# Mutating a nanobody against a phage-Barnase-EndoU-ColicinE5/D-RelE like nuclease 3 domain-containing protein

Target sequence (possibly one domain of the protein): MLMRPKRIISHEFESIFNGNIILDYDIEQKLNNKHKVYKEDLLDVISDPYLIVMRATQKSPINTSRITSSGIVYEILCESESNRVMFVVGRLFKDGNLFIITAYWANNSLAAFYYQESEALRNE

Starting nanobody: QVQLVESGGGLVQAGGSLRLSCAASGRTSDILSMGWFRQAQGKEREFVATIRVSSGYPYYTNSVKGRFTISRDDATNTVYLQMNSLKPEDTAIYYCAARAEVLDLELFQIILALYWGQGTQVTVSS

This is the structural model for those sequences.
Amino acid sequence: MLMRPKRIISHEFESIFNGNIILDYDIEQKLNNKHKVYKEDLLDVISDPYLIVMRATQKSPINTSRITSSGIVYEILCESESNRVMFVVGRLFKDGNLFIITAYWANNSLAAFYYQESEALRNE
Amino acid sequence: QVQLVESGGGLVQAGGSLRLSCAASGRTSDILSMGWFRQAQGKEREFVATIRVSSGYPYYTNSVKGRFTISRDDATNTVYLQMNSLKPEDTAIYYCAARAEVLDLELFQIILALYWGQGTQVTVSS
């Protein structure tokens, strides 16, 4: 296992997120073509009450200074309506909008992590 | 813009049933999902149930599974929440929510925008 420590901060995310998801056309095309993730799949980011949210590491390729106005990059795991786990990377701005950077279907290891961590939330 | 109007709230004894309705109007052809959230006094708003328009697939928070059923009528853009075996813990303001696609042609973006109703009170007495 030797993964980096993961700090789950779903409450911080939820206190800012207004529910609006922004998807650039070129990002949508990449998600559709390369990852088979469609805009309807992104609906689960707000519907899953047990989503697991972590702050992205500073080595993320999306952590460039080109985006100037202070969005925070989050890594999000959520369960889709089809019982698949989706991994979403998005930049959350202070106005509460979430700009999608990438998304893809989790492999077995990442899906297991989602269910392991979300089980604690489900039992609260 | 999408407008949502809830109805069906009220006072009911524990173990009873209520059916909530939410009618959508405005730009309803762009709606991708509809659902219900609730907020008990002194608590944050929480997810209850959602239904995807394209598939009719429902999703529920664990505390209501087996007791609540979400459904919708395509012809009227109305979503329903049938609430059975109600408990005092279900007491809350219930909000309808809809997510709709909005295209921003100047920025070349798709916005999955979230719209809210005004809420309807459900009170479950012990």

The nanobody's CDR3 paired backbone to backbone with target Ile21, Leu23 and Tyr25, while CDR2 faced an acidic patch including target Asp41, Asp44, Glu79 and Glu81. All structures and binding effects here were computed, so they may be mistaken.

Numbering is sequential along each chain, and residues are the nanobody's unless labeled as the target's. Each round began from the baseline, the best design so far.

## Round 1: Ile111Gln, Leu112Ile, Leu114Gly

The predicted binding outlook for Ile111Gln, Leu112Ile and Leu114Gly was strongly negative. Ile111 had rested against target Ile22, Leu112 against target Ile21 and Lys39, and Leu114 against target Gly19 and Ile46. The variant could not be placed reliably, perhaps because too much hydrophobic surface was removed.

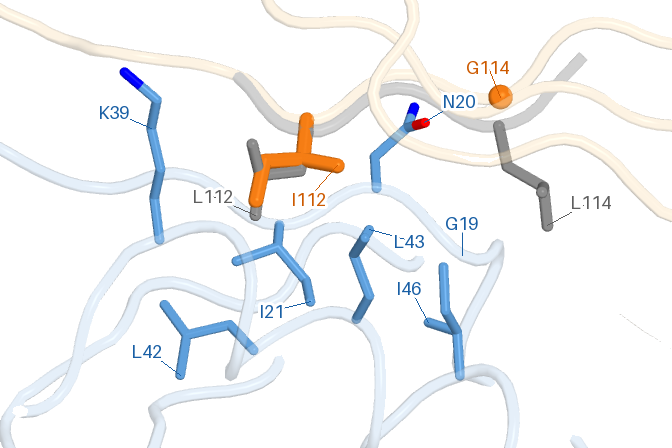
Leu112Ile and Leu114Gly (old side chains gray, new orange) beside target Gly19, Ile21, Lys39 and Ile46 (blue). The close-ups each come from a single predicted structure, whose polar contacts are dashed; the text counts only contacts that most of the models share.

## Round 2: Arg99Ser, Asp104Phe

Per the model, Arg99Ser with Asp104Phe probably lowered affinity sharply. Arg99 had hydrogen-bonded to the backbone of target Gly19 and lain against target Leu43 and Ile46, whereas Asp104 only grazed target Tyr25. No dependable pose emerged. Serine may be too small and polar to cover that hydrophobic pair.

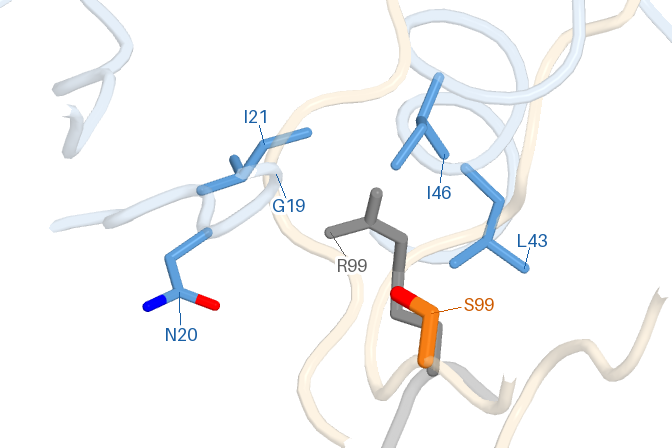
Arg99Ser, laid onto the baseline pose, near target Gly19, Leu43 and Ile46.

## Round 3: Leu112Ala, Leu114Gln

With Leu112Ala and Leu114Gln installed, the nanobody was predicted to be a far inferior binder. The leucines had covered target Ile21 and Ile46 while their backbones bonded to the target strand. The new pose was uncertain, but shrinking one and making the other polar plausibly undermined that pairing.

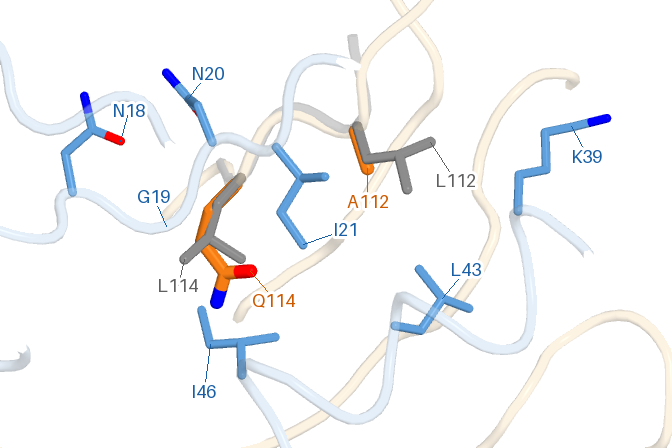
Leu112Ala and Leu114Gln, laid onto the baseline pose, near target Ile21 and Ile46.

## Round 4: Tyr57Arg, Arg99Gly

Modeling suggested that Tyr57Arg with Arg99Gly greatly loosened binding. Tyr57 had contacted target Glu81 and bonded to its backbone, and glycine at 99 left no side chain for target Leu43 and Ile46. Either loss could have mattered, and no trustworthy pose was found.

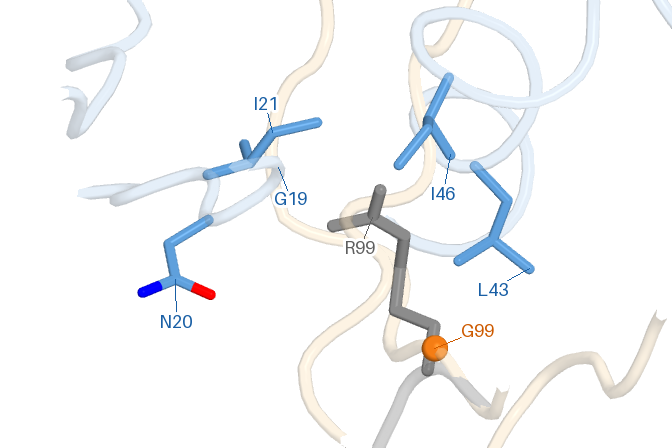
Arg99Gly, laid onto the baseline pose, near target Leu43 and Ile46.

## Round 5: Phe108Arg, Ala113Arg

The model flagged Phe108Arg with Ala113Arg as a possible affinity gain, and this became the baseline. Arg108 kept the backbone bond and packing with target Tyr25, while residue 113 still only brushed target Asn20. Tyr57 and Tyr59 lost hydrogen bonds, so the contacts did not explain the gain. Added positive charge may have suited this acidic site.

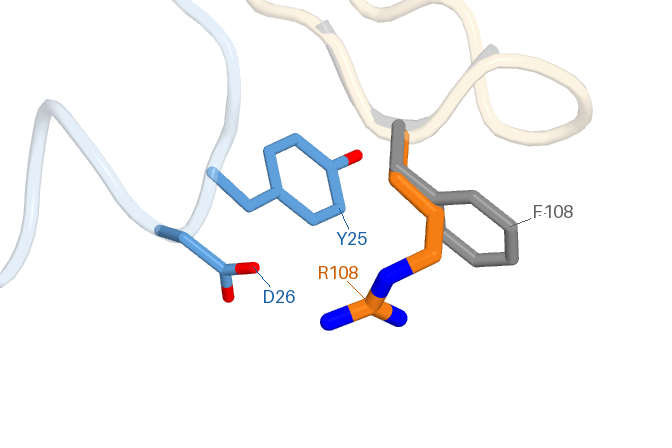
Phe108Arg beside target Tyr25 and Asp26.

## Round 6: Tyr59Phe, Arg108Tyr, Gln109Asn

For Tyr59Phe, Arg108Tyr and Gln109Asn, the computed outlook was strongly negative. Residue 59 shifted from target Ser47 to Ser82, and Tyr108 kept only the backbone bond to target Tyr25. Asn109 lost the hydrogen bond to target Asp24, perhaps because asparagine is one carbon shorter than glutamine.

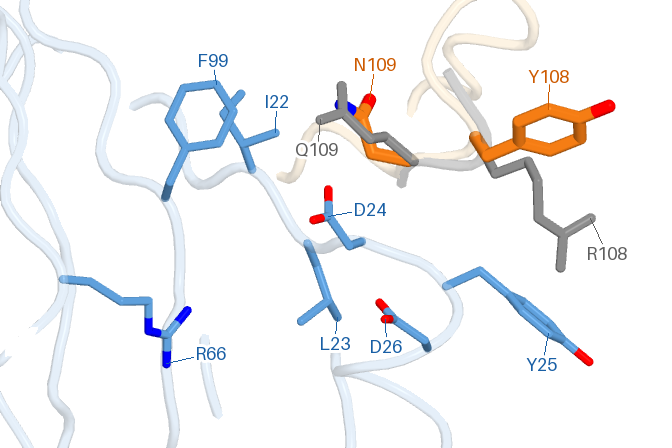
Gln109Asn and Arg108Tyr near target Ile22, Asp24 and Tyr25.

## Round 7: Ile110Val, Leu114Arg

According to the model, Ile110Val with Leu114Arg probably lowered affinity. Val110 held the backbone bond to target Leu23 but no longer reached target Glu28. Arg114 preserved leucine's contacts with target Gly19 and Asn20, pointing tentatively to the shorter valine as the cost.

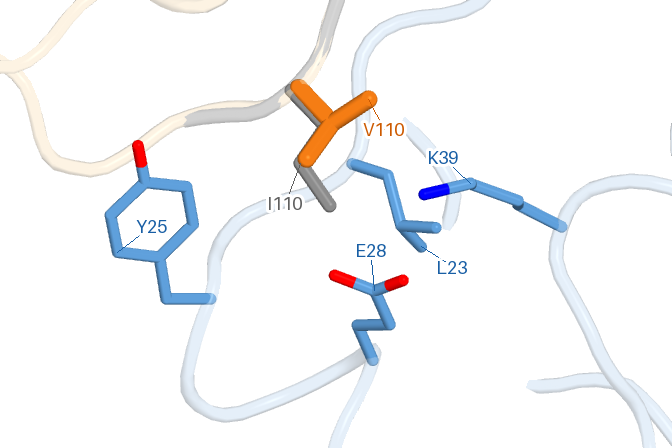
Ile110Val near target Leu23, Tyr25 and Glu28.

## Round 8: Ser55Tyr, Gln109Met

Carrying Ser55Tyr and Gln109Met, the nanobody was expected to be an inferior binder. Ser55 had skimmed target Glu81, and tyrosine found no lasting partner. Met109 lay against target Ile22 and Phe99 but gave up the hydrogen bond to target Asp24, suggesting that hydrophobic contact was a poor substitute.

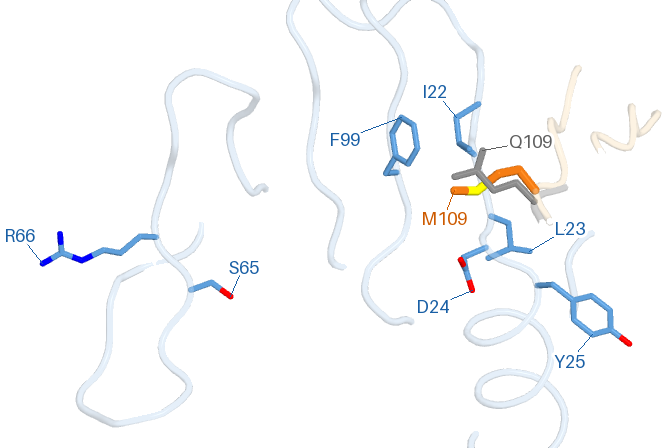
Gln109Met near target Ile22, Asp24 and Phe99.

## Round 9: Arg108Glu, Gln109Pro, Ile110Leu

Modeling indicated that Arg108Glu, Gln109Pro and Ile110Leu loosened binding severely. This stretch had paired with target Leu23 through Tyr25, and the variant had no reliable placement. Proline could have distorted the strand, and glutamate could have been repelled by target Asp24.

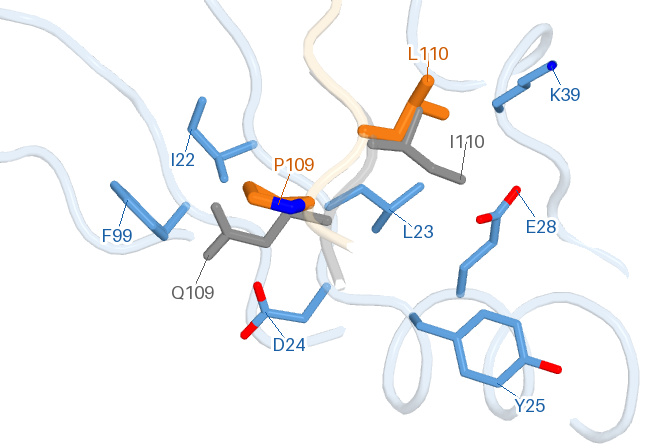
Ile110Leu and Gln109Pro near target Leu23, Asp24 and Tyr25.

## Round 10: Gln109Arg, Arg113Tyr

Gln109Arg with Arg113Tyr was flagged as possibly neutral for predicted affinity, so the baseline stayed. Arg109 replaced the hydrogen bond to target Asp24 with a salt bridge, consistent with either long polar side chain serving there. Tyr113 settled against target Asn20, while Leu112 lost contact with target Lys39.

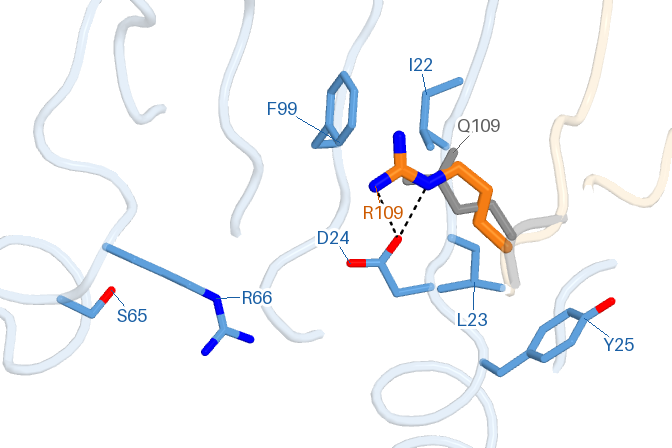
Gln109Arg near target Ile22 and Asp24.

## Round 11: Glu101Lys, Leu103Phe, Leu105Lys

The modeled outlook for Glu101Lys, Leu103Phe and Leu105Lys was very poor. Glu101 had formed a salt bridge with target Lys39, whereas both leucines only skirted target Tyr25. The pose became uncertain, plausibly because the charge reversal turned attraction into repulsion.

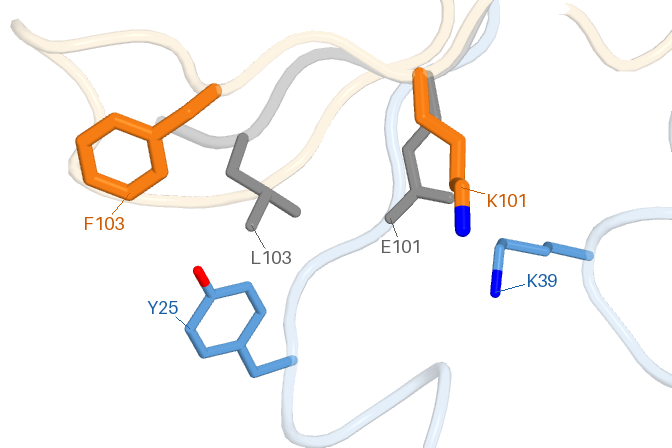
Glu101Lys and Leu103Phe, laid onto the baseline pose, near target Tyr25 and Lys39.

## Round 12: Leu32Tyr, Ile110Val

Per the model, Leu32Tyr with Ile110Val probably reduced affinity. Tyr32 still met target Leu43, but Val110 lost packing with target Tyr25 and Glu28, and Arg52 lost its bond to the backbone of target Glu40. This second setback with valine suggested that isoleucine's extra carbon mattered, though neither round isolated it.

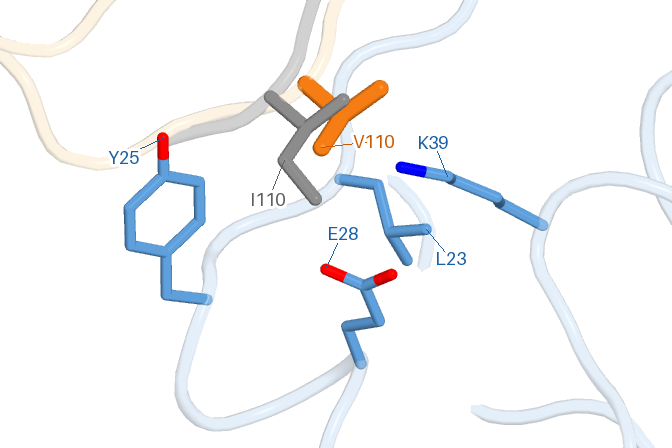
Ile110Val beside target Tyr25 and Glu28.

## Round 13: Pro58Thr, Leu105Pro

With Pro58Thr and Leu105Pro in place, the nanobody was predicted to be a superior binder and became the baseline. Before and after, residue 58 had no stable partner and residue 105 only grazed target Tyr25. The contacts offered no explanation, although moving prolines can change which shapes a loop prefers.

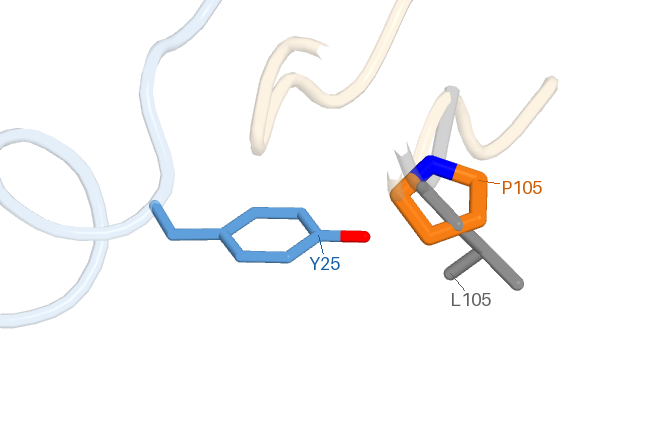
Leu105Pro near target Tyr25.

## Round 14: Tyr57Thr, Leu114Phe

The modeled complex suggested that Tyr57Thr with Leu114Phe loosened binding relative to the new baseline. Thr57 still contacted target Glu81. Phe114 kept its backbone bond to target Asn20 and contact with target Ile46 but left target Gly19, so a flat ring may have fitted less well than leucine.

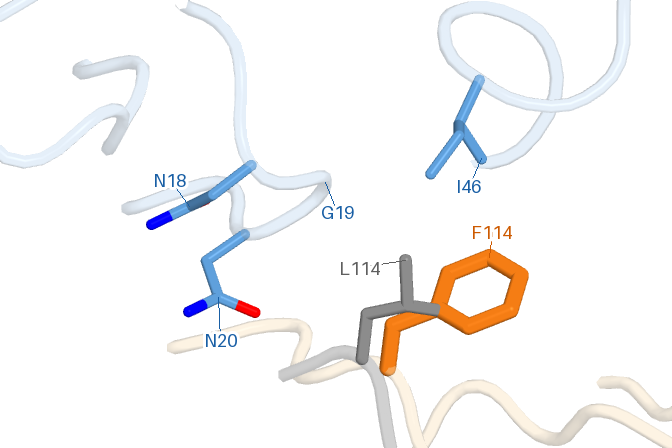
Leu114Phe near target Gly19, Asn20 and Ile46.

## Round 15: Asp30Ser, Arg99Val, Arg113Lys

The model flagged Asp30Ser, Arg99Val and Arg113Lys as a possible large affinity gain, and all three joined the baseline. Residue 30 remained without a steady contact, and residue 113 stayed marginal. Val99 dropped the hydrogen bond to target Gly19 yet still covered target Leu43 and Ile46. Given the serine and glycine results, hydrophobic coverage seemed to be this position's job, though valine was never tested alone.

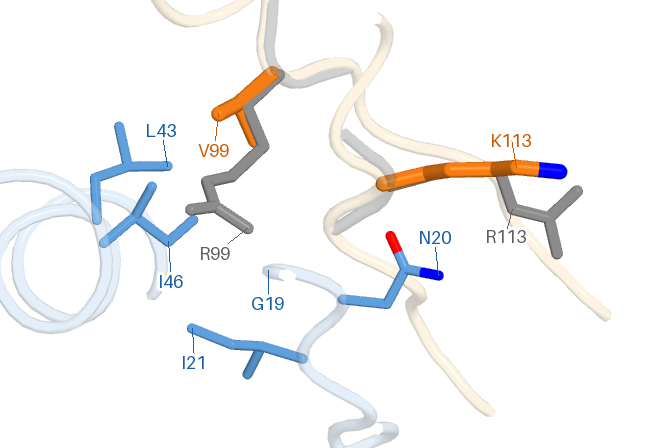
Arg99Val and Arg113Lys near target Asn20, Leu43 and Ile46.

## Round 16: Ile111Asn, Lys113Arg

The predicted outlook for Ile111Asn with Lys113Arg was roughly neutral, and neither was kept. In both designs, residue 111 lightly touched target Ile21 and Ile22, and residue 113 brushed target Asn20. Such peripheral positions apparently tolerated change.

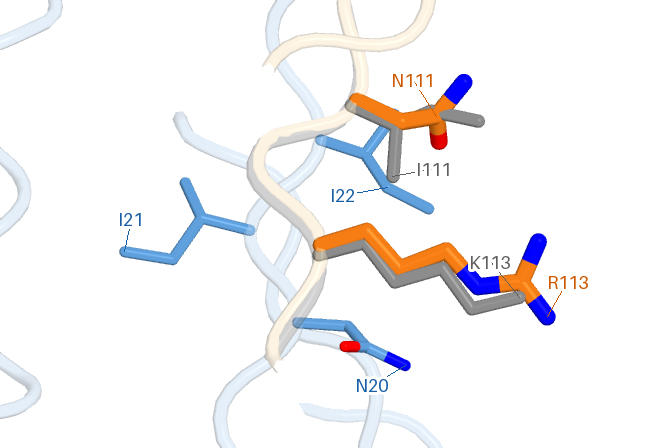
Ile111Asn and Lys113Arg near target Asn20, Ile21 and Ile22.

## The resulting design and the target's preferences

The best design came from round 15 and was predicted to bind far better than the start. It carried Asp30Ser, Pro58Thr, Arg99Val, Leu105Pro, Phe108Arg and Ala113Lys, and its interface was modeled with confidence.

Final sequence: QVQLVESGGGLVQAGGSLRLSCAASGRTSSILSMGWFRQAQGKEREFVATIRVSSGYTYYTNSVKGRFTISRDDATNTVYLQMNSLKPEDTAIYYCAAVAEVLDPELRQIILKLYWGQGTQVTVSS

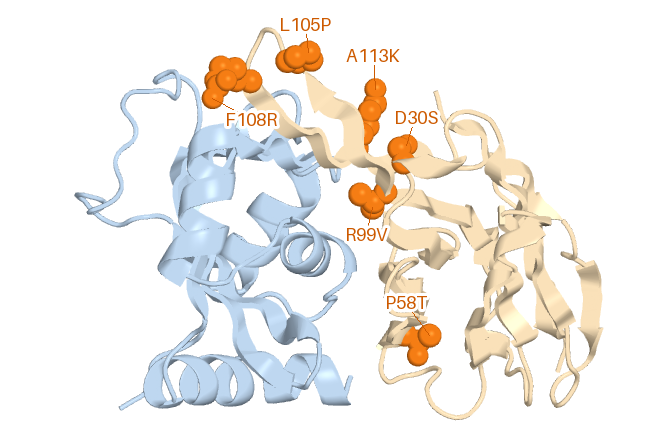
The final complex, with the target pale blue, the nanobody pale orange and mutated side chains as orange spheres.

The predictions favored a CDR3 that bonded to the target strand through the backbone of residues 108, 110, 112 and 114. Along it, they preferred isoleucine at 110, leucines at 112 and 114, and glutamine or arginine at 109 to reach target Asp24. Nearby, they favored a compact hydrophobic residue at 99 over target Leu43 and Ile46, and glutamate at 101 opposite target Lys39.

The best model also retained Arg52's salt bridges to target Asp44 and Glu81, and Phe47 against target Ser47 and Pro49, though neither position was varied. Tyr57 and Tyr59 met target Glu81 and Glu79, respectively.

Because mutations always came in groups, single-position lessons remain inferences. On that basis, the predictions argued against serine or glycine at 99, positive charge at 101, negative charge at 108, proline within the paired strand, and trimming the hydrophobic side chains at 110, 112 and 114.